Designing a minibinder for a bacterial UPF0033 domain-containing protein

The target is a bacterial UPF0033 domain-containing protein: MKTIDARGLSCPEPVVLTRNALCDDSELEVLVDSPAPRENVARFARSQGCAVEVADAEDGWRISIKR

The starting binder is: SNEEEELRKKYLRRLDRYANIFKKVQRRFKDAPEFTRLKRKIKIAIRIARYVKRQLRKGEESNTEADIYLEAFYDGLKELKEFSGDDFFDQFLQ

The two are predicted to dock like this:
């Protein structure tokens, strides 16, 4: 499992990081700190056929992505 | 199909438009040292828009993926407006 810290990054950068990681990993965790990246990353992962879970975290959200 | 090819052409034009928008934003904040992090975000957005456009033109991105990126670019402009407090962004946001 790979963890991507995308907190502090603006759209569309978190989506690009997620896309690139899915080339090599079937299970990811993405950390975001605002609603727009949260929704963009989740939508992208779902479009790739992944199972997506979003959980609250101290400084934002943790998005779990599994192929 | 003809519908997917027309959509692809539409998305290529929209990606090009976002690249140009972010270049205008880059010029707007050129002399604003207090917004260094914002300038980095803009530079990255320009590079990503050009990259996604190339990949879509080559068939390496689907129309569904392009639509997600286009939504993300719009959200990025909203984030930059919120971060900067600058009404300059209103011309690009509906």
């Amino acid at each position: 499992m790979k963890t991507i810290d995308a907190r502090g990054l603006s759209c569309p950068e978190p989506v690009v990081l997620t896309r690139n990681a899915l080339c090599d990993d079937s299970e990811l965790e993405v950390l975001v700190d605002s609603p727009a990246p949260r929704e963009n990353v989740a939508r992208f992962a779902r479009s790739q056929g992944c199972a997506v879970e979003v959980a609250d975290a101290e400084d934002g959200w943790r998005i779990s992505i599994k192929r | 199909s003809n519908e997917e090819e027309e959509l692809r052409k539409k998305y290529l034009r929209r990606l090009d438009r976002y690249a140009n928008i972010f270049k205008k934003v880059q010029r707007r904040f050129k002399d604003a040292p207090e917004f260094t992090r914002l300038k980095r975000k803009i530079k990255i957005a320009i590079r990503i828009a050009r990259y996604v456009k190339r990949q879509l033109r080559k068939g390496e991105e689907s129309n569904t993926e392009a639509d997600i990126y286009l939504e993300a670019f719009y959200d990025g402009l909203k984030e930059l407006k919120e971060f900067s407090g600058d009404d300059f962004f209103d011309q690009f946001l509906q």

All structures and binding outcomes here are computed predictions, not measurements.

1. What do R57K and Y69F do to the starting binder? R57, in helix 2, has no lasting contact with the target, while Y69, in helix 3, rests against the target's V15 and V16.

Result: The mutant is predicted to bind more tightly and becomes the parent sequence. F69 keeps both valine contacts and adds the target's R19, while K57 stays uninvolved. A ring without a hydroxyl may suit this nonpolar patch better, though the two substitutions are not tested separately.

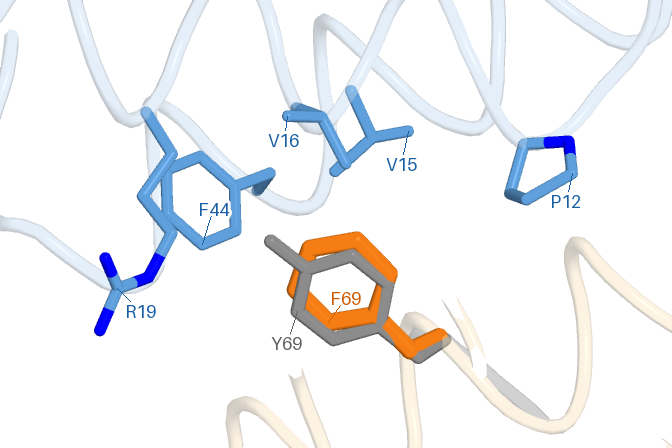
Y69F, with the old side chain in gray, the new one in orange, and target residues P12, V15, V16, R19 and F44 in blue. The close-ups each come from a single predicted structure, whose polar contacts are dashed; the text counts only contacts that most of the models share.

2. How does the parent sequence respond to I68W and G76V, both in helix 3? I68 lies against the target's R43 and F44, and G76 just grazes its C11.

Result: The calculation strongly disfavors the pair, and it is dropped. The binder cannot be placed reliably, so its new contacts are unknown. Both substitutions add bulk facing the target, which makes crowding plausible at either site.

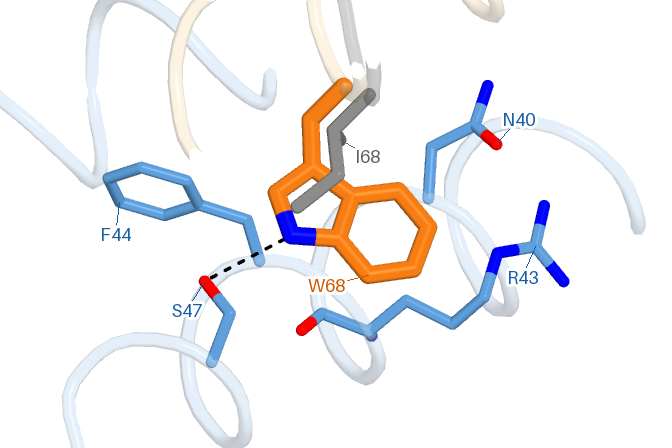
I68W with target residues N40, R43, F44 and S47.

3. What happens with E65L in helix 3? The glutamate touches the target's F44 and hydrogen-bonds to its Q48.

Result: There is a large predicted loss, so E65 stays. Leucine still meets F44 but cannot form the hydrogen bond, and a salt bridge between binder R40 and target E13 also disappears. Nonpolar contact alone seems insufficient at position 65.

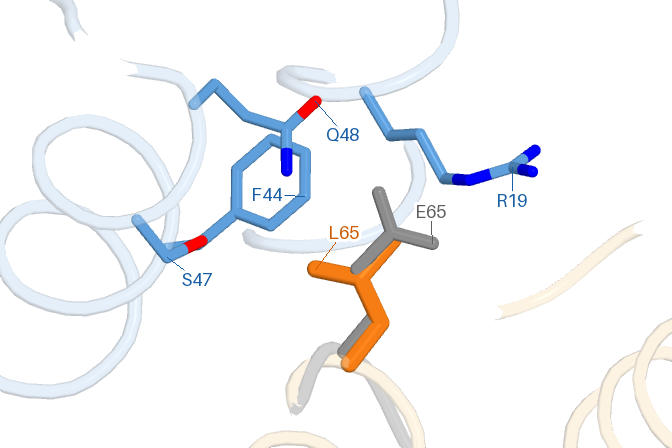
E65L with target residues R19, F44, S47 and Q48.

4. What about E61W together with E65S? E61, in the loop between binder helices 2 and 3, forms a salt bridge with target R19, while E65 meets target F44 and Q48.

Result: This mutant is predicted to bind far more weakly and is set aside. W61 lies against R19 without pairing with its charge. S65 keeps the Q48 hydrogen bond but loses F44, and binder R40 again parts from target E13. Serine may lack the reach or charge that position 65 needs, although the tryptophan could also contribute.

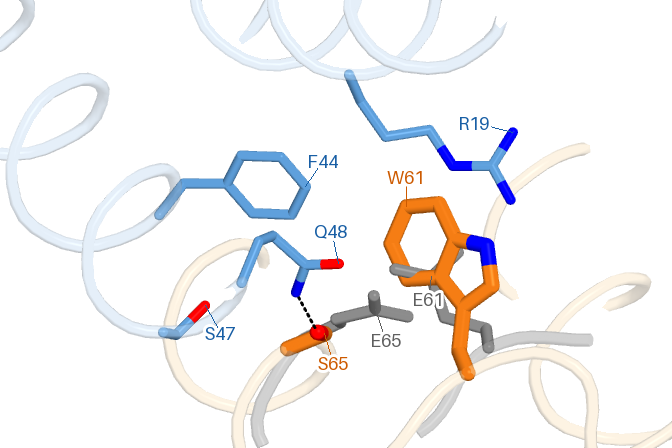
E65S and E61W with target residues R19, F44, S47 and Q48.

5. How do I68Y and A72L fare? In helix 3, I68 contacts the target's R43 and F44, and A72, a turn further along, sits against its P12.

Result: The pair is heavily disfavored by the calculation, leaving the parent sequence unchanged. No dependable bound arrangement emerges. If the helix lies close to the target here, either larger side chain could hold the surfaces apart.

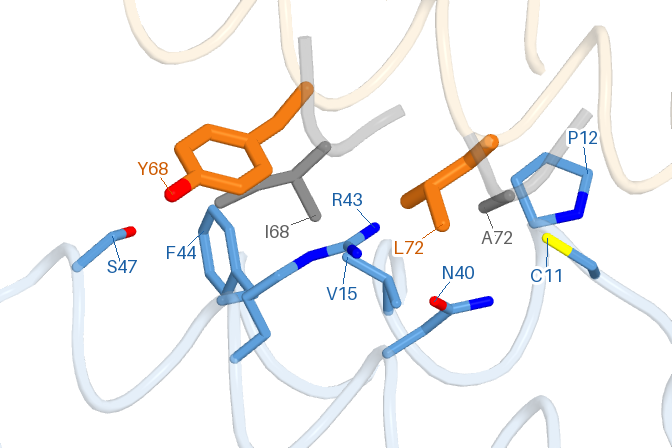
A72L and I68Y with target residues C11, P12, V15, N40, R43, F44 and S47.

6. What does I68W do alone? The only residue replaced is the isoleucine that meets target R43 and F44.

Result: Predicted binding is much weaker, and I68 is retained. Again the model cannot settle the binder on the target. Tryptophan is therefore enough to cause a large loss without G76V, probably because its broad, rigid ring does not fit the space that isoleucine fills.

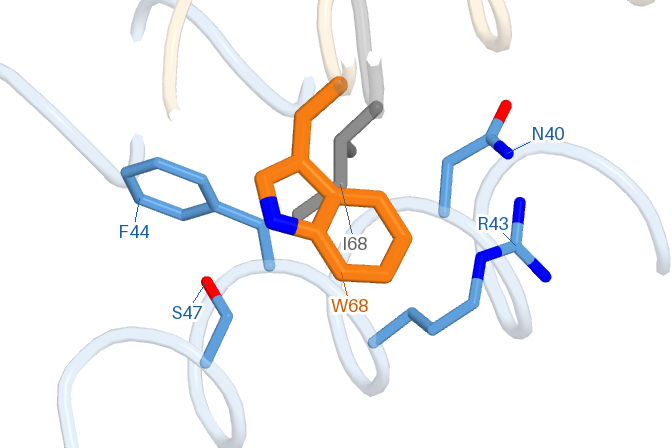
I68W with target residues N40, R43, F44 and S47.

7. What follows from combining E65R and F69L? E65 engages the target's F44 and Q48, while F69 covers its V15, V16 and R19.

Result: A large predicted loss rules out the pair. R65 touches F44 and Q48 but brings a positive charge near R19, and L69 reaches only V15. Binder D67 and I68 lose their contacts with target R43, as does binder R40 with target E13. Charge repulsion is a likely cause, though this mutant cannot separate it from removal of the ring.

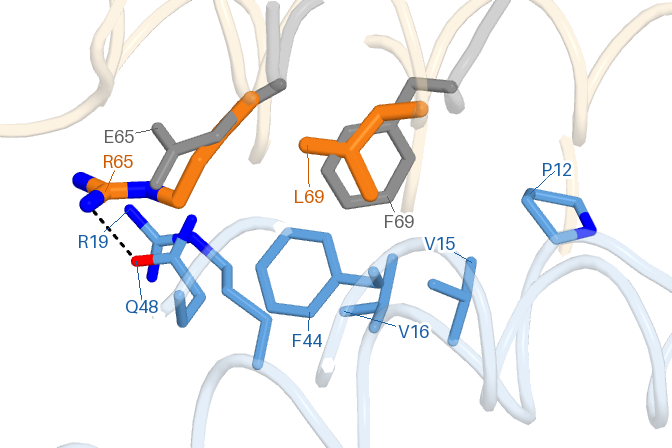
E65R and F69L with target residues P12, V15, V16, R19, F44 and Q48.

8. What is the effect of D67L and D75A in helix 3? D67 forms a salt bridge with target R43, while D75 touches target C11 and A36 and hydrogen-bonds to N40.

Result: The calculation strongly disfavors this mutant, so both aspartates remain. L67 makes no persistent contact, and A75 keeps only C11. The loss probably reflects giving up polar interactions with no new packing in return, but each position's share is unknown.

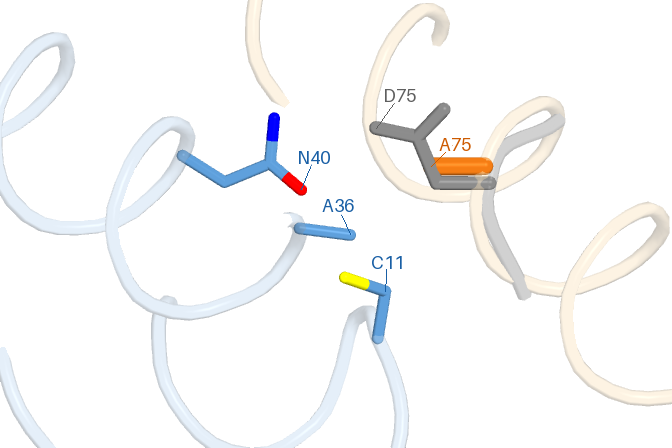
D75A with target residues C11, A36 and N40.

9. How does the binder handle F69V with E79L? F69 spans target V15, V16 and R19. E79, further along helix 3, touches target C11 and hydrogen-bonds to its backbone.

Result: The mutant is predicted to bind much more weakly and is not kept. Its placement is too uncertain to assign contacts. Valine may be too short to cover the ring's patch, and a leucine side chain cannot hydrogen-bond, so either could be responsible.

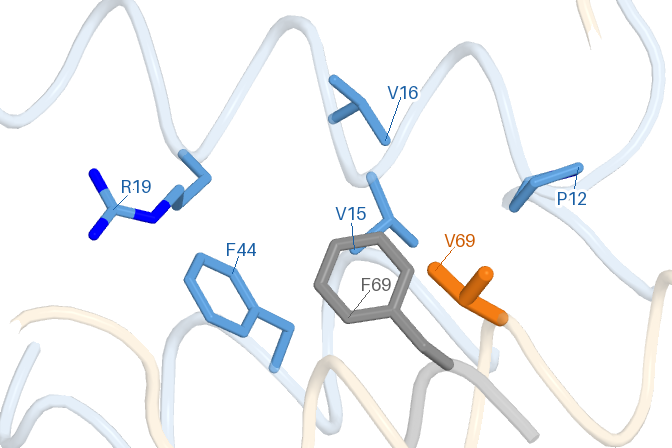
F69V with target residues P12, V15, V16, R19 and F44.

10. What comes of I68D? This puts a small, charged side chain where isoleucine meets the target's R43 and F44.

Result: The predicted loss is large, and isoleucine stays. D68 touches F44 and hydrogen-bonds to target S47, but leaves R43 despite their opposite charges. Binder E65 switches from target Q48 to R19, binder K41 loses its hydrogen bond to the target's G8 backbone, and binder D75 leaves target A36. The new polar contacts apparently cannot replace a snug hydrophobic fit.

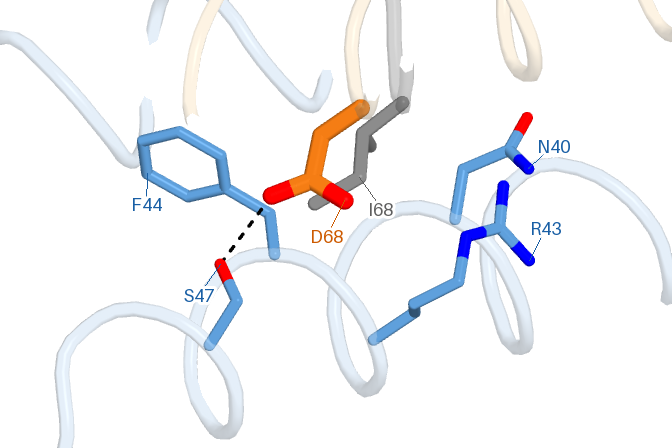
I68D with target residues N40, R43, F44 and S47.

11. What do E71Y and D75L do together? In helix 3, E71 pairs with the charge of target R43, and D75 contacts target C11, A36 and N40.

Result: They are strongly disfavored by the calculation, and neither is carried forward. The modeled complex is too uncertain to show why. As in mutant 8, two acidic groups are removed near the target's N40 and R43, suggesting that this surface prefers polar, negatively charged partners.

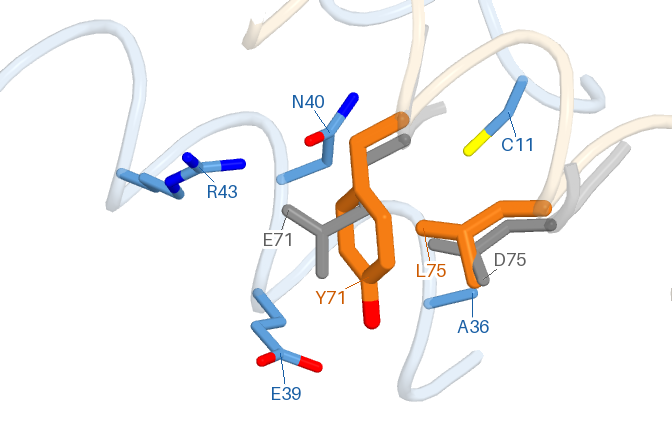
D75L and E71Y with target residues C11, A36, E39, N40 and R43.

12. How do Y51Q and E71D compare with the parent sequence? Y51, in helix 2, hydrogen-bonds to target R19, and E71 forms a salt bridge with target R43.

Result: The calculation favors this mutant, making it the new parent sequence. D71 preserves the salt bridge with a shorter side chain. Q51 only brushes R19, which now hydrogen-bonds to binder Q55, and binder F69 gains contact with target P12. The bridge from binder R40 to target E13 is lost, so it appears dispensable. The surfaces may fit together better, but neither substitution can be credited alone.

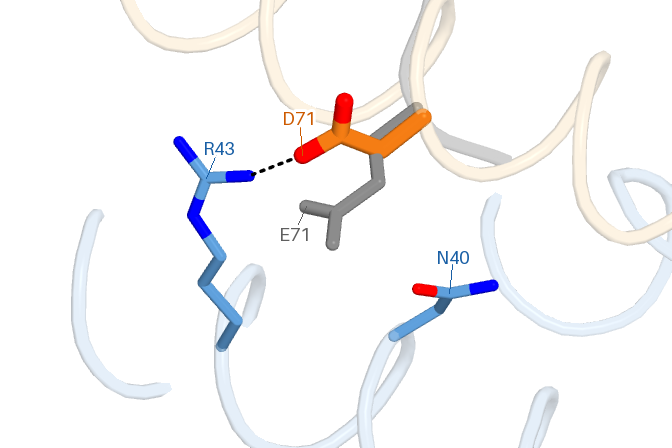
E71D with target residues N40 and R43.

13. What happens with E61M? This loop glutamate makes a salt bridge with the target's R19.

Result: It brings a predicted gain and joins the parent sequence. M61 lies against R19, binder E60 gains a backbone hydrogen bond with that arginine, and binder E65 trades its hydrogen bond to target Q48 for a salt bridge with R19. Arginine has a hydrocarbon stem as well as a charged tip, so flexible methionine may supply packing while E65 takes over the charge pairing.

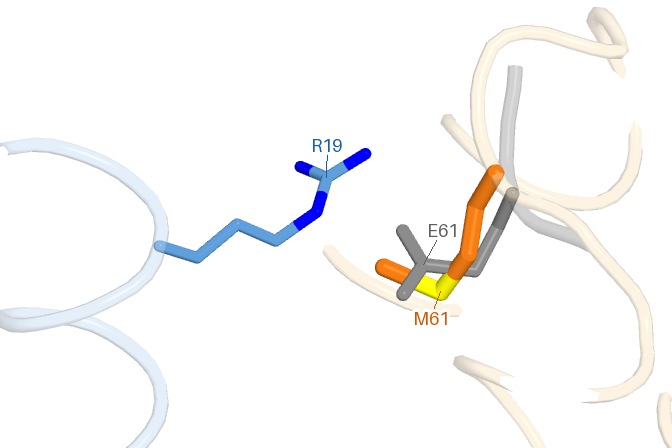
E61M with target residue R19.

14. What does G76V do alone? The glycine in helix 3 makes only glancing contact with target C11.

Result: The mutant is predicted to bind far more weakly, so glycine stays. V76 does rest against C11, but binder E79 loses both its packing there and its hydrogen bond to the C11 backbone. Binder K41 also loses its bond to the backbone of target G8. Valine seems to act as a wedge between the binder and this target loop.

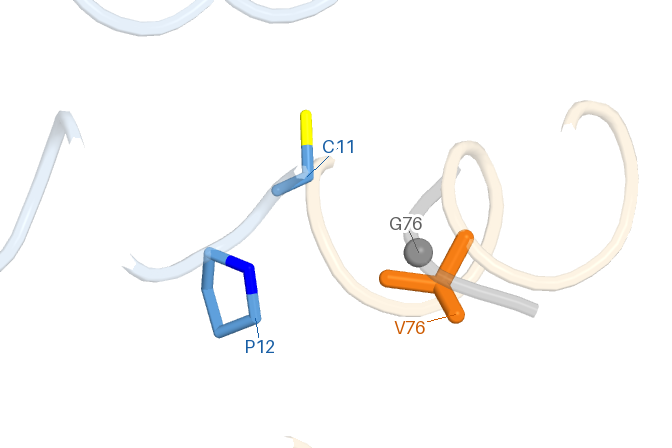
G76V with target residues C11 and P12.

15. What about E60Q with A72W? E60, in the binder's loop, has a backbone hydrogen bond with target R19, and A72 sits against target P12.

Result: The pair gives a large predicted loss and is discarded. No trustworthy model of the complex emerges. Crowding by tryptophan is the likelier explanation, consistent with the mutant containing A72L, but neither substitution at position 72 is tested alone.

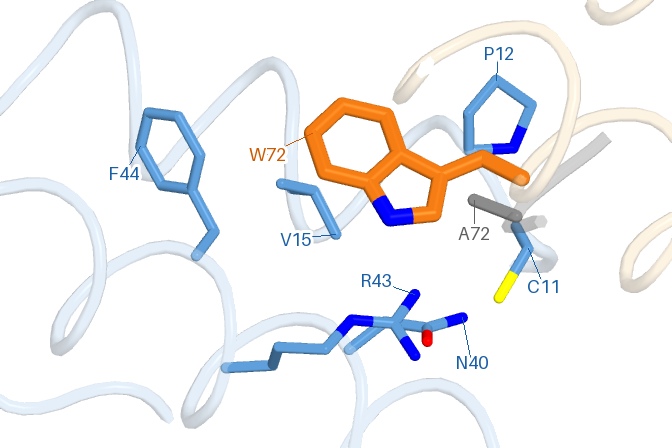
A72W with target residues C11, P12, V15, N40, R43 and F44.

16. How do N63S and F69L fare? N63, in helix 3, has no lasting target contact, while F69 now touches target P12, V15, V16 and R19.

Result: Predicted binding is about the same, and the parent sequence stands. S63 remains uninvolved and L69 touches only V15. Binder M61 loses its contact with target R19, and binder D67 its salt bridge with target R43. These thinner contacts do not explain the unchanged outcome. The tolerance of leucine hints that E65R is the main problem in mutant 7, although the parent sequences differ.

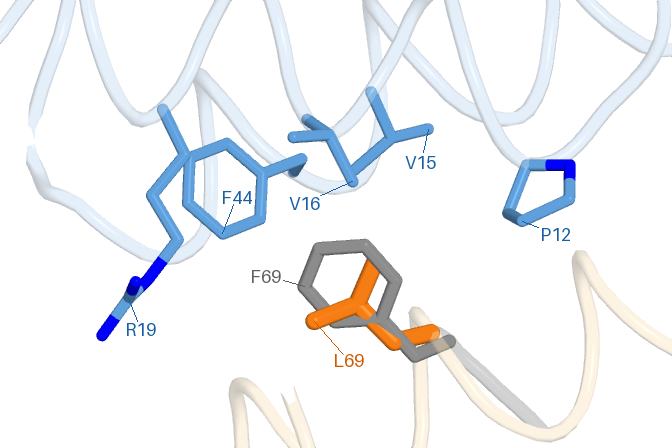
F69L with target residues P12, V15, V16, R19 and F44.

The best design overall is mutant 13, which carries Y51Q, R57K, E61M, Y69F and E71D. Its interface is modeled with confidence, and it is predicted to bind far more tightly than the starting binder.

Its sequence is: SNEEEELRKKYLRRLDRYANIFKKVQRRFKDAPEFTRLKRKIKIAIRIARQVKRQLKKGEMSNTEADIFLDAFYDGLKELKEFSGDDFFDQFLQ

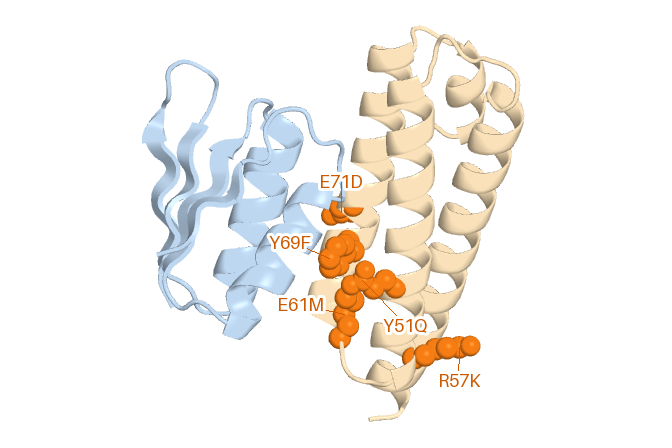
The final complex, with the target in pale blue, the binder in pale orange, and side chains that differ from the start as orange spheres.

What does this target want from a binder? The predictions favor a closely fitted hydrophobic center. Binder I48, F69, A72 and F73 gather around target P12, with F69 extending over V15 and V16, while binder I44 meets target E13 and binder I68 meets target R43 and F44. Isoleucine is preferred to tryptophan or aspartate at position 68. Phenylalanine suits position 69, though leucine appears tolerable. Position 76 favors glycine over valine, and position 72 probably needs to stay small too.

Around that center, the predictions favor polar partners. Binder K41 hydrogen-bonds to target G8 and S10, binder E79 to target C11, and binder D75 to target N40. Acidic binder residues D67 and D71 pair with target R43. The target's R19 is best served by a mixture: hydrogen bonds with binder Q55 and E60, packing from M61 and a negative charge from E65.

The changes to avoid, according to the calculation, are extra bulk on the close-fitting face of helix 3, a charge at position 68, loss of the glutamate at position 65, and replacement of the acidic residues facing target N40 and R43 with hydrophobic ones.